# Editing a nanobody against a serine hydrolase from *Conchiformibius steedae*

Target, a serine hydrolase from *Conchiformibius steedae* (possibly one domain of it): MPMFDDGATLLLLDDAAQSQEWMRLWARAYPETWYGCVDAADGLARMQEACAKSHGDLAVVAQGGAAAAVVSWWNNADWRTQQRTKAVIVCAPDDYQHCLQTVRFSCRTAWVCRADHAEIWRSDAEAAGARVLIPAPADAPQARGQWHWGMQLLAEMLDYG
Starting nanobody, the first reference: EVQLLESGGGLVQPGGSLRLSCAASGRTSGISVMAWFRQAPGKERELVSEINRRGRTVYADSVKGRFTISRDNSKNTLYLQMNSLKPEDTAVYYCNAISLFRGTLEDYWGQGTLVTVSS

The two are predicted to dock like this:
Amino acid sequence: MPMFDDGATLLLLDDAAQSQEWMRLWARAYPETWYGCVDAADGLARMQEACAKSHGDLAVVAQGGAAAAVVSWWNNADWRTQQRTKAVIVCAPDDYQHCLQTVRFSCRTAWVCRADHAEIWRSDAEAAGARVLIPAPADAPQARGQWHWGMQLLAEMLDYG
Amino acid sequence: EVQLLESGGGLVQPGGSLRLSCAASGRTSGISVMAWFRQAPGKERELVSEINRRGRTVYADSVKGRFTISRDNSKNTLYLQMNSLKPEDTAVYYCNAISLFRGTLEDYWGQGTLVTVSS
Repeated sequence: MPMFDDGATLLLLDDAAQSQEWMRLWARAYPETWYGCVDAADGLARMQEACAKSHGDLAVVAQGGAAAAVVSWWNNADWRTQQRTKAVIVCAPDDYQHCLQTVRFSCRTAWVCRADHAEIWRSDAEAAGARVLIPAPADAPQARGQWHWGMQLLAEMLDYG
Repeated sequence: EVQLLESGGGLVQPGGSLRLSCAASGRTSGISVMAWFRQAPGKERELVSEINRRGRTVYADSVKGRFTISRDNSKNTLYLQMNSLKPEDTAVYYCNAISLFRGTLEDYWGQGTLVTVSS
């Protein structure tokens, strides 16, 4: 993983209600990570603290209920923090949330959805500046435990050259 | 294509010490983290300690101050020095390695070595 050897920090936000094995594996495997199980009540403050303790580029990956924390954090981030953030990947929660109606991402942002839920998110995600992605069932996070497709997506989003 | 071989387990009295070793062979250059896990009968496997290639270490709260993880990069060997052993440390200890290369994550486990702490 050449793109993560050189000082980018990967912020991994797991759903406090339903944490995922692949996020814990990523937290162990990538050289510079912050991992937290968050909910809507504490996610913003925890992300602000993690960003303050890190330097260099950021990449953010969140799943499920942590999506709202990422949106709240982006809306409260100063321009320098937004500039440091090179990629945002969110695995959409199963239930629709209104969090995207007030956000506009200025970095490459992927909203990863199940096929049967992509359309409930599509209008809001695209208006927020996110790209809706619908992996095949074999490539979905729950299908593999390691989510290899997601690792490739992250590498692609950071390897903009 | 990474093989892990643990050694150093055995029977020890409470308060005693053991040193576990895990020799890694095969394509070891991609290993990003090595770790010790343990599993007591009837319990879930739990992380004991890990060390990444940059030297970052993590310890379970139950072993902090008593256990020390280290690695010898020249021998591709992971160690766990276990001091002040308690009966609660009785478990099968597993070596774990994660290889991360070009977006591919591979997770390797050894067969385990038994540590018994009993009076």

All structures and outcomes here are computed, not measured: each edit was judged by comparing how a structure prediction model rated the interface before and after it.

Variant 1. S32D/L100Y/R102L combined an edit in CDR1 with two in CDR3. In the reference, the S32 side chain hydrogen-bonded to the backbone of target A29, L100 lay against A29, Y30 and M151, and the backbone of R102 hydrogen-bonded to Q152. The variant came out far behind in the prediction, and the starting design remained the reference. The model found no dependable placement for it, so its new contacts cannot be read. The charge brought in at position 32 may have contributed, but three edits arrived together and none can be singled out.

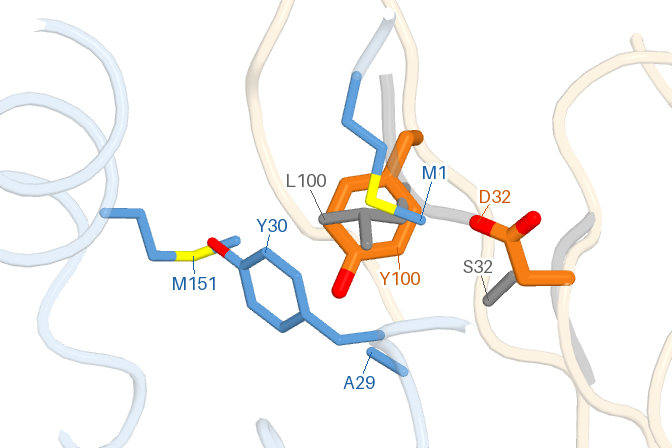
Close-up of S32D and L100Y, laid onto the earlier design's pose, with the old side chains in gray, the new ones in orange and target residues M1, A29, Y30 and M151 in blue. In every panel, a dashed line is a polar contact in that particular model; some don't hold up in repeat predictions, and the text doesn't count them.

Variant 2. I98L/L100Y/R102E changed three CDR3 positions. I98 touched target R28 and A29, L100 covered A29, Y30 and M151, and R102 supplied its backbone hydrogen bond to Q152. The prediction put this variant level with the reference, which was kept. L98 held its old contacts and added L25. Y100 turned to M1 and F4 while keeping M151, whereas E102 lost the bond to Q152 and only grazed H148. L105, unedited, let go of Q146. Gains and losses in contact probably offset each other.

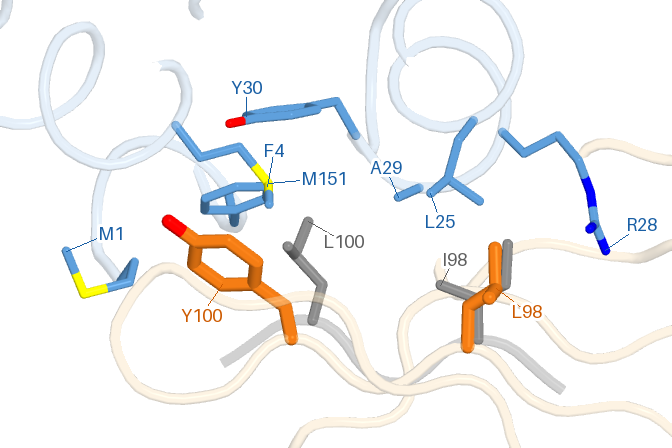
Close-up of I98L and L100Y with target residues M1, F4, L25, R28, A29, Y30 and M151.

Variant 3. V33Y/L100N paired a much larger CDR1 side chain with a polar one in CDR3. V33 had rested on target R28, and L100 on A29, Y30 and M151. This pair was predicted to destabilize the complex severely, so the reference stood. No reliable pose emerged to show where Y33 or N100 went. Asparagine is a poor substitute for leucine in a largely greasy contact, and tyrosine is far bulkier than valine; either could be responsible.

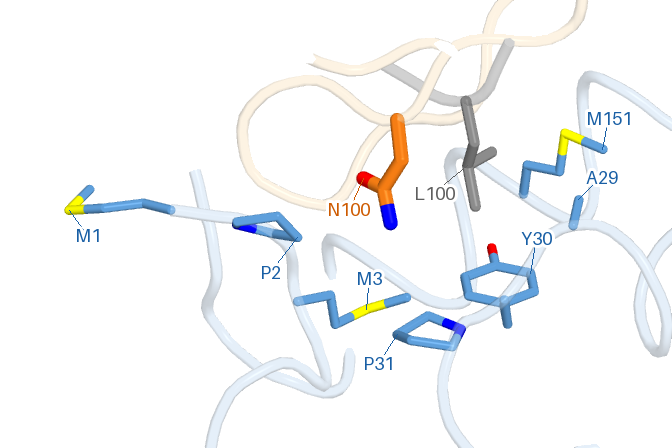
Close-up of L100N with target residues M1, P2, M3, A29, Y30, P31 and M151.

Variant 4. V33I was a single edit, adding one carbon to the CDR1 side chain that rested on target R28. Even so, it came out far behind in the prediction, and the starting design was retained. The model again gave no trustworthy arrangement, so there are no new contacts to compare. Since this edit stood alone, the loss belongs to it; the likeliest reading is that there is little spare room at position 33.

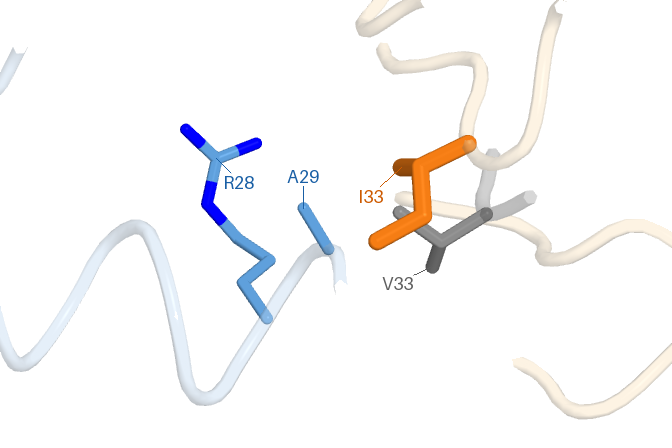
Close-up of V33I with target residues R28 and A29.

Variant 5. S32G/R53N/L105V touched three loops. The S32 side chain bonded to the backbone of target A29, R53 in CDR2 made only slight contact with M1, and L105 in CDR3 was buried against L25, A29, Q146 and M151. The variant was predicted to be much less stable in complex, and the reference did not change. Its contacts could not be assigned with confidence. Glycine has no side chain with which to replace serine's hydrogen bond, and valine is shorter than leucine, but this combination does not separate the two effects.

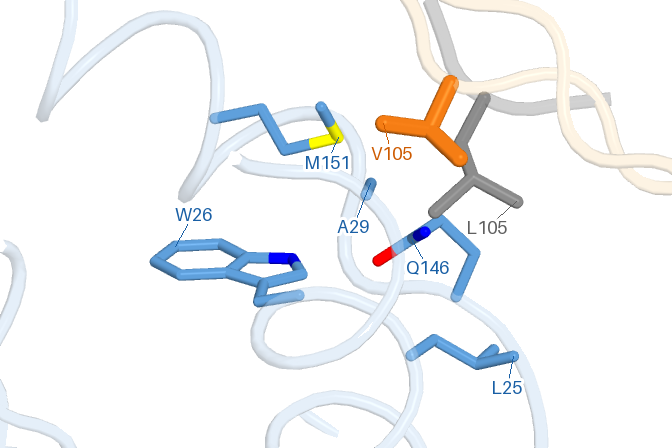
Close-up of L105V, as made in this triple edit, with target residues L25, W26, A29, Q146 and M151.

Variant 6. L105V was then made alone, at the CDR3 position where leucine met target L25, A29, Q146 and M151. By itself it was predicted to destabilize the complex strongly, and the starting design stayed in place. The pose was too uncertain to show what V105 touched. The edit removes one carbon from a hydrophobic side chain, so lost reach into this pocket is a reasonable inference.

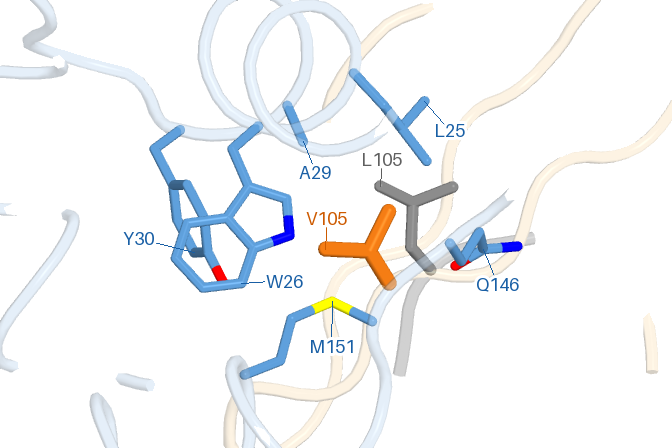
Close-up of L105V as a single edit, with target residues L25, W26, A29, Y30, Q146 and M151.

Variant 7. R56L/F101N/L105F spanned CDR2 and CDR3. R56 had light contact with target A27, R28, P31 and T33, F101 brushed M1, and L105 filled the space beside L25, A29, Q146 and M151. The outcome was a large predicted loss, with the reference unchanged. Once more, no settled pose revealed the new contacts. The rigid, bulky ring of F105 may not fit where leucine did, although the other two edits could also have contributed.

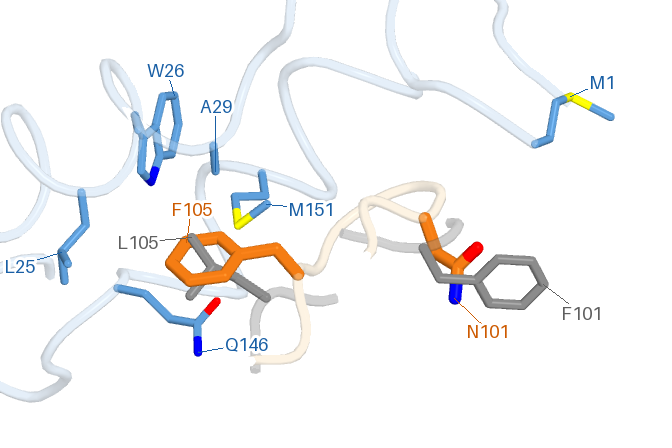
Close-up of F101N and L105F with target residues M1, L25, W26, A29, Q146 and M151.

Variant 8. V33A/T104N/L105I trimmed CDR1 and changed two neighbors in CDR3. V33 rested on target R28, T104 lightly touched H148 and M151, and L105 contacted L25, A29, Q146 and M151. This variant came out ahead in the prediction and became the new reference. A33 kept only a faint contact with R28, while N104 formed a hydrogen bond to H148. I105 retained its neighbors, added W26, and gained a backbone hydrogen bond to Q146; L100 lost M151. The fuller contacts at 104 and 105 probably helped, though the share of each edit is unknown.

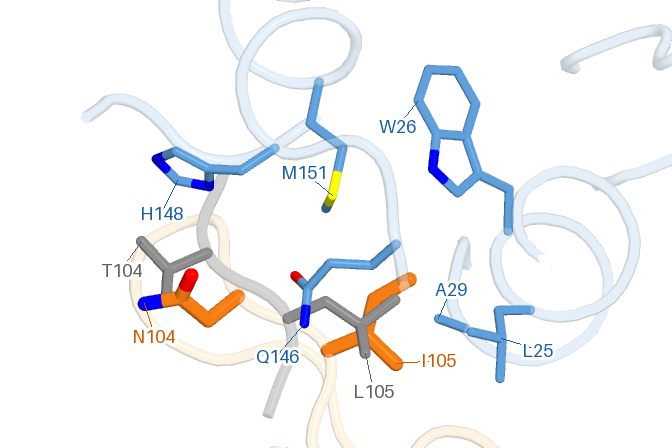
Close-up of T104N and L105I with target residues L25, W26, A29, Q146, H148 and M151.

Variant 9. G103L put a hydrophobic side chain at a CDR3 position where glycine offered only a backbone hydrogen bond to target H148. The edit was predicted to stabilize the complex and was carried forward as the reference. L103 preserved the backbone bond and covered Q152 and A155, while N104 exchanged its hydrogen bond to H148 for one to Q146. The added nonpolar contact is the probable source of the gain.

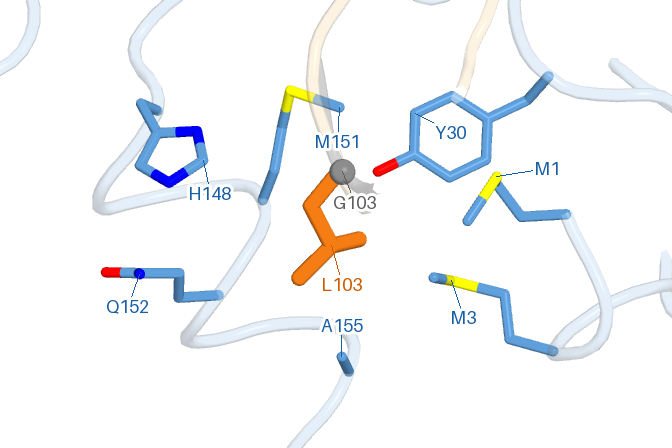
Close-up of G103L with target residues M1, M3, Y30, H148, M151, Q152 and A155.

Variant 10. N96Y/L103F placed two aromatic residues in CDR3. N96 had hydrogen-bonded to target R28, and L103 combined its backbone bond to H148 with contact on Q152 and A155. The pair came out behind in the prediction, so the reference was kept. Y96 lay against R28 without the hydrogen bond. F103 kept all of leucine's contacts and added M151, but N104 lost its bond to Q146. The lost polar contacts may have outweighed the extra aromatic surface.

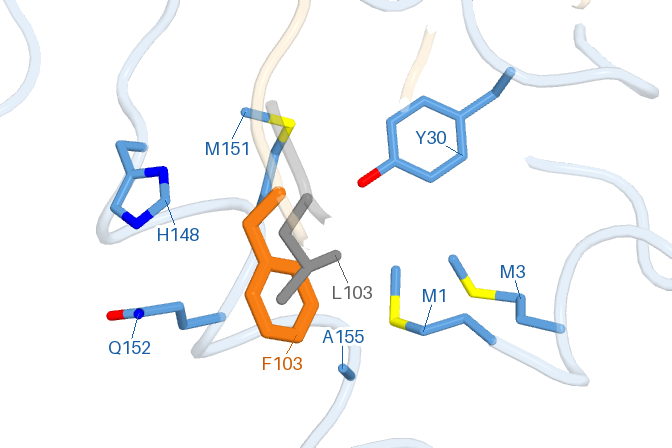
Close-up of L103F with target residues M1, M3, Y30, H148, M151, Q152 and A155.

Variant 11. R53K/D107E made two charge-preserving swaps, one in CDR2 and one late in CDR3. Neither R53 nor D107 held a steady contact with the target. The variant was predicted to stabilize the complex and became the reference. E107 now formed a salt bridge with target R28, and the unedited R54 gained a hydrogen bond to the backbone of F4; K53 still touched nothing consistently. Glutamate's extra length plausibly let it reach the arginine, but the two edits were not tested apart.

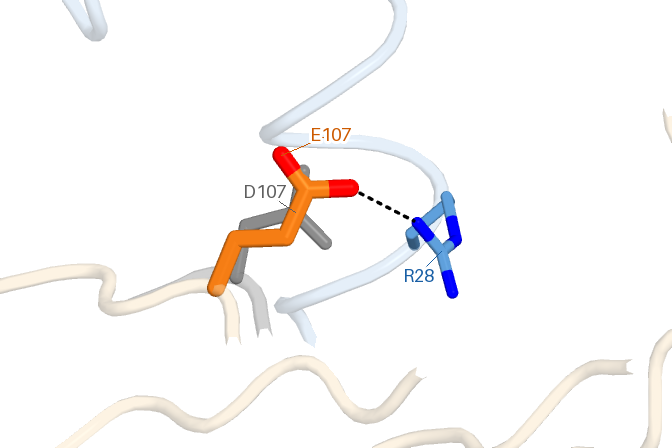
Close-up of D107E with target residue R28.

Variant 12. R54N/R56Y/L103F replaced two CDR2 arginines and the CDR3 leucine. Both arginines formed salt bridges with target E32; R54 also lay on P31 and bonded to the backbone of F4, while L103 covered Q152 and A155. This variant fell behind in the prediction and was set aside. N54 bonded instead to the backbone of P31, Y56 only skimmed E32, and F103 added M151. N104 again lost Q146. Losing both positive charges opposite E32 is a likely cost, with F103's share unresolved.

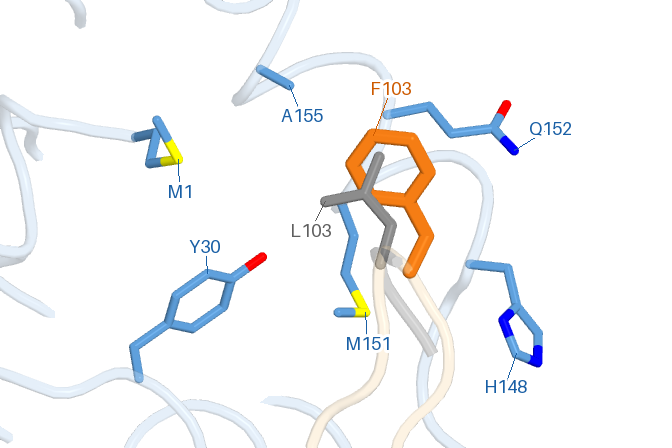
Close-up of L103F, as made in this triple edit, with target residues M1, Y30, H148, M151, Q152 and A155.

Variant 13. L103I/I105T altered two CDR3 side chains. L103 held H148 through its backbone and covered target Q152 and A155, while I105 sat among L25, W26, A29, Q146 and M151. The prediction placed the variant far behind, and the reference held. The binder shifted on the target: I103 met F4, Y30, M151, L154 and A155, whereas T105 kept only A29, M151 and its backbone bond to Q146. R56 lost its salt bridge with E32, and E107 came near the like-charged E21. Threonine's smaller, more polar side chain probably suited the greasy pocket poorly, though I103 may also have driven the shift.

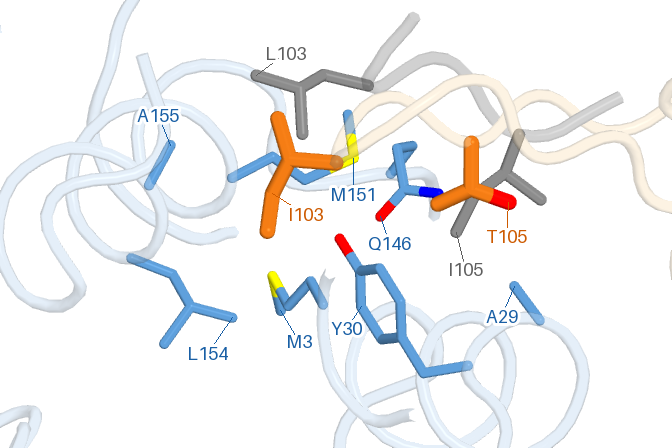
Close-up of L103I and I105T with target residues M3, A29, Y30, Q146, M151, L154 and A155.

Variant 14. S32N/N52S/N96K edited one position in each CDR. S32 bonded to the backbone of target A29, N52 lightly touched P31, and N96 hydrogen-bonded to R28. The combination was predicted to destabilize the complex, leaving the reference as it was. N32 kept the bond to A29 and spread onto Y30 and P31, but S52 had no lasting contact. K96 faced R28 with the same charge, and E107 lost its salt bridge to that arginine. Repulsion at R28 is the plainest explanation, though not an isolated one.

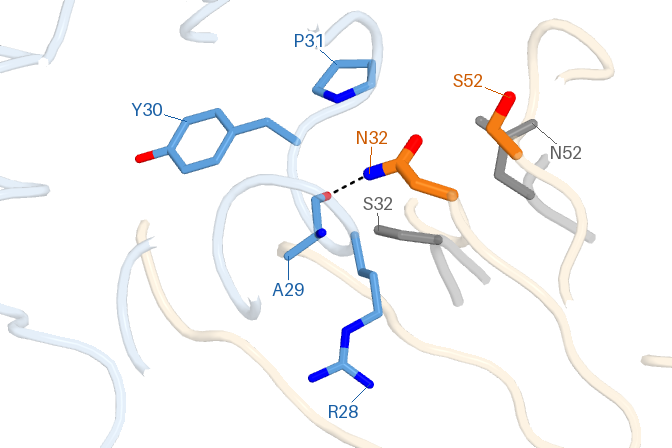
Close-up of S32N and N52S with target residues R28, A29, Y30 and P31.

Variant 15. L103G removed the side chain that covered target Q152 and A155 from CDR3. Made alone, the edit came out behind in the prediction, and L103 was retained. G103 kept the backbone hydrogen bond to H148 but lost the other two contacts. N104 moved its bond from Q146 back to H148, and R56 lost its salt bridge with E32. The missing hydrophobic surface probably accounts for much of the decline.

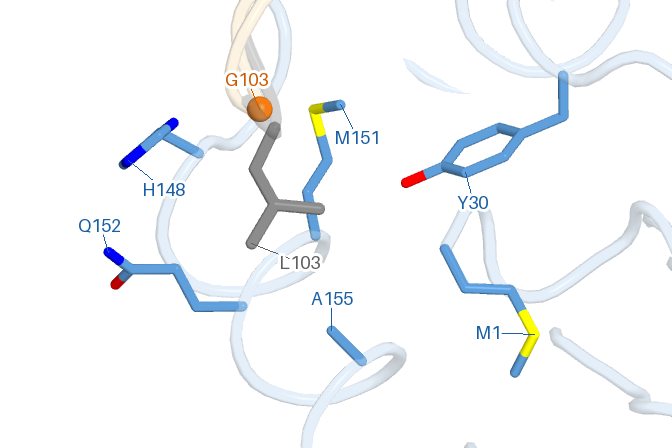
Close-up of L103G with target residues M1, Y30, H148, M151, Q152 and A155.

Variant 16. N52M/I105L joined a CDR2 edit to a change of side-chain shape in CDR3. N52 only grazed target P31, while I105 contacted L25, W26, A29, Q146 and M151. The pair was predicted to be much less favorable, and the reference was not replaced. M52 lay on R28, and L105 kept every contact except W26. Elsewhere, R54 lost its bond to F4, R56 its salt bridge with E32, and N104 its bond to Q146. These losses fit the result, but the contacts do not show which edit caused them.

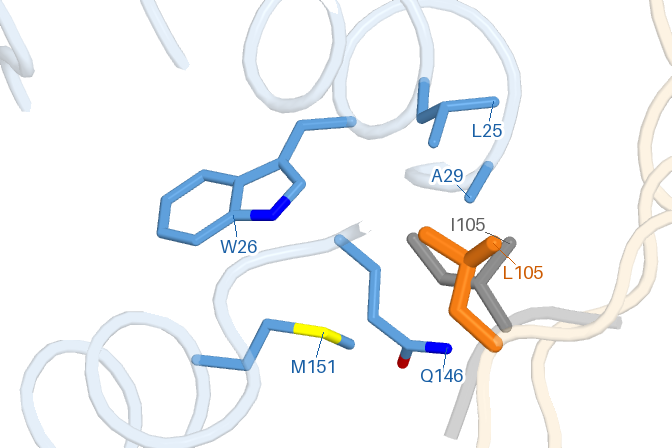
Close-up of I105L with target residues L25, W26, A29, Q146 and M151.

The overall best design was therefore the reference set by variant 11. It carries V33A, R53K, G103L, T104N, L105I and D107E, and is predicted to form a far more stable complex than the starting nanobody.

Final nanobody: EVQLLESGGGLVQPGGSLRLSCAASGRTSGISAMAWFRQAPGKERELVSEINKRGRTVYADSVKGRFTISRDNSKNTLYLQMNSLKPEDTAVYYCNAISLFRLNIEEYWGQGTLVTVSS

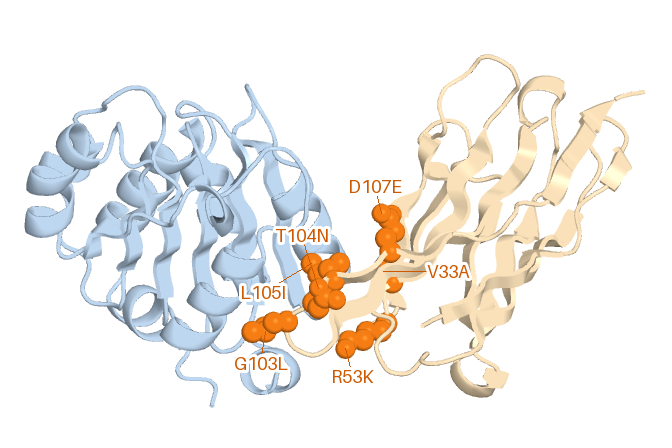
The whole final complex, with the target in pale blue, the binder in pale orange and the side chains that differ from the start shown as orange spheres.

What this target wants from a binder, as far as the predictions show, is a greasy CDR3 core framed by well-placed charges. Position 105 carries much of the interface among L25, W26, A29, Q146 and M151. They favor isoleucine there; valine alone was strongly disfavored, while phenylalanine, threonine and a return to leucine did poorly only alongside other edits. At 103, leucine was favored over glycine in both directions, covering Q152 and A155; phenylalanine and isoleucine fared worse in combinations.

Target R28 favors negative or neutral polar partners: E50, which was never varied, E107 and N96. A lysine at 96 is best avoided, with the caution that it was tested only in company. Target E32 favors the arginines at 54 and 56, whose joint replacement was unfavorable. Position 33 appears to need a small side chain: isoleucine alone was strongly disfavored, and alanine appeared in a favorable trio. At 32, serine's hydrogen bond to the backbone of A29 seems worth keeping, although no edit there was tested alone. Position 100 favors a hydrophobic side chain over asparagine, with tyrosine unresolved, and N104 adds a useful polar contact to Q146.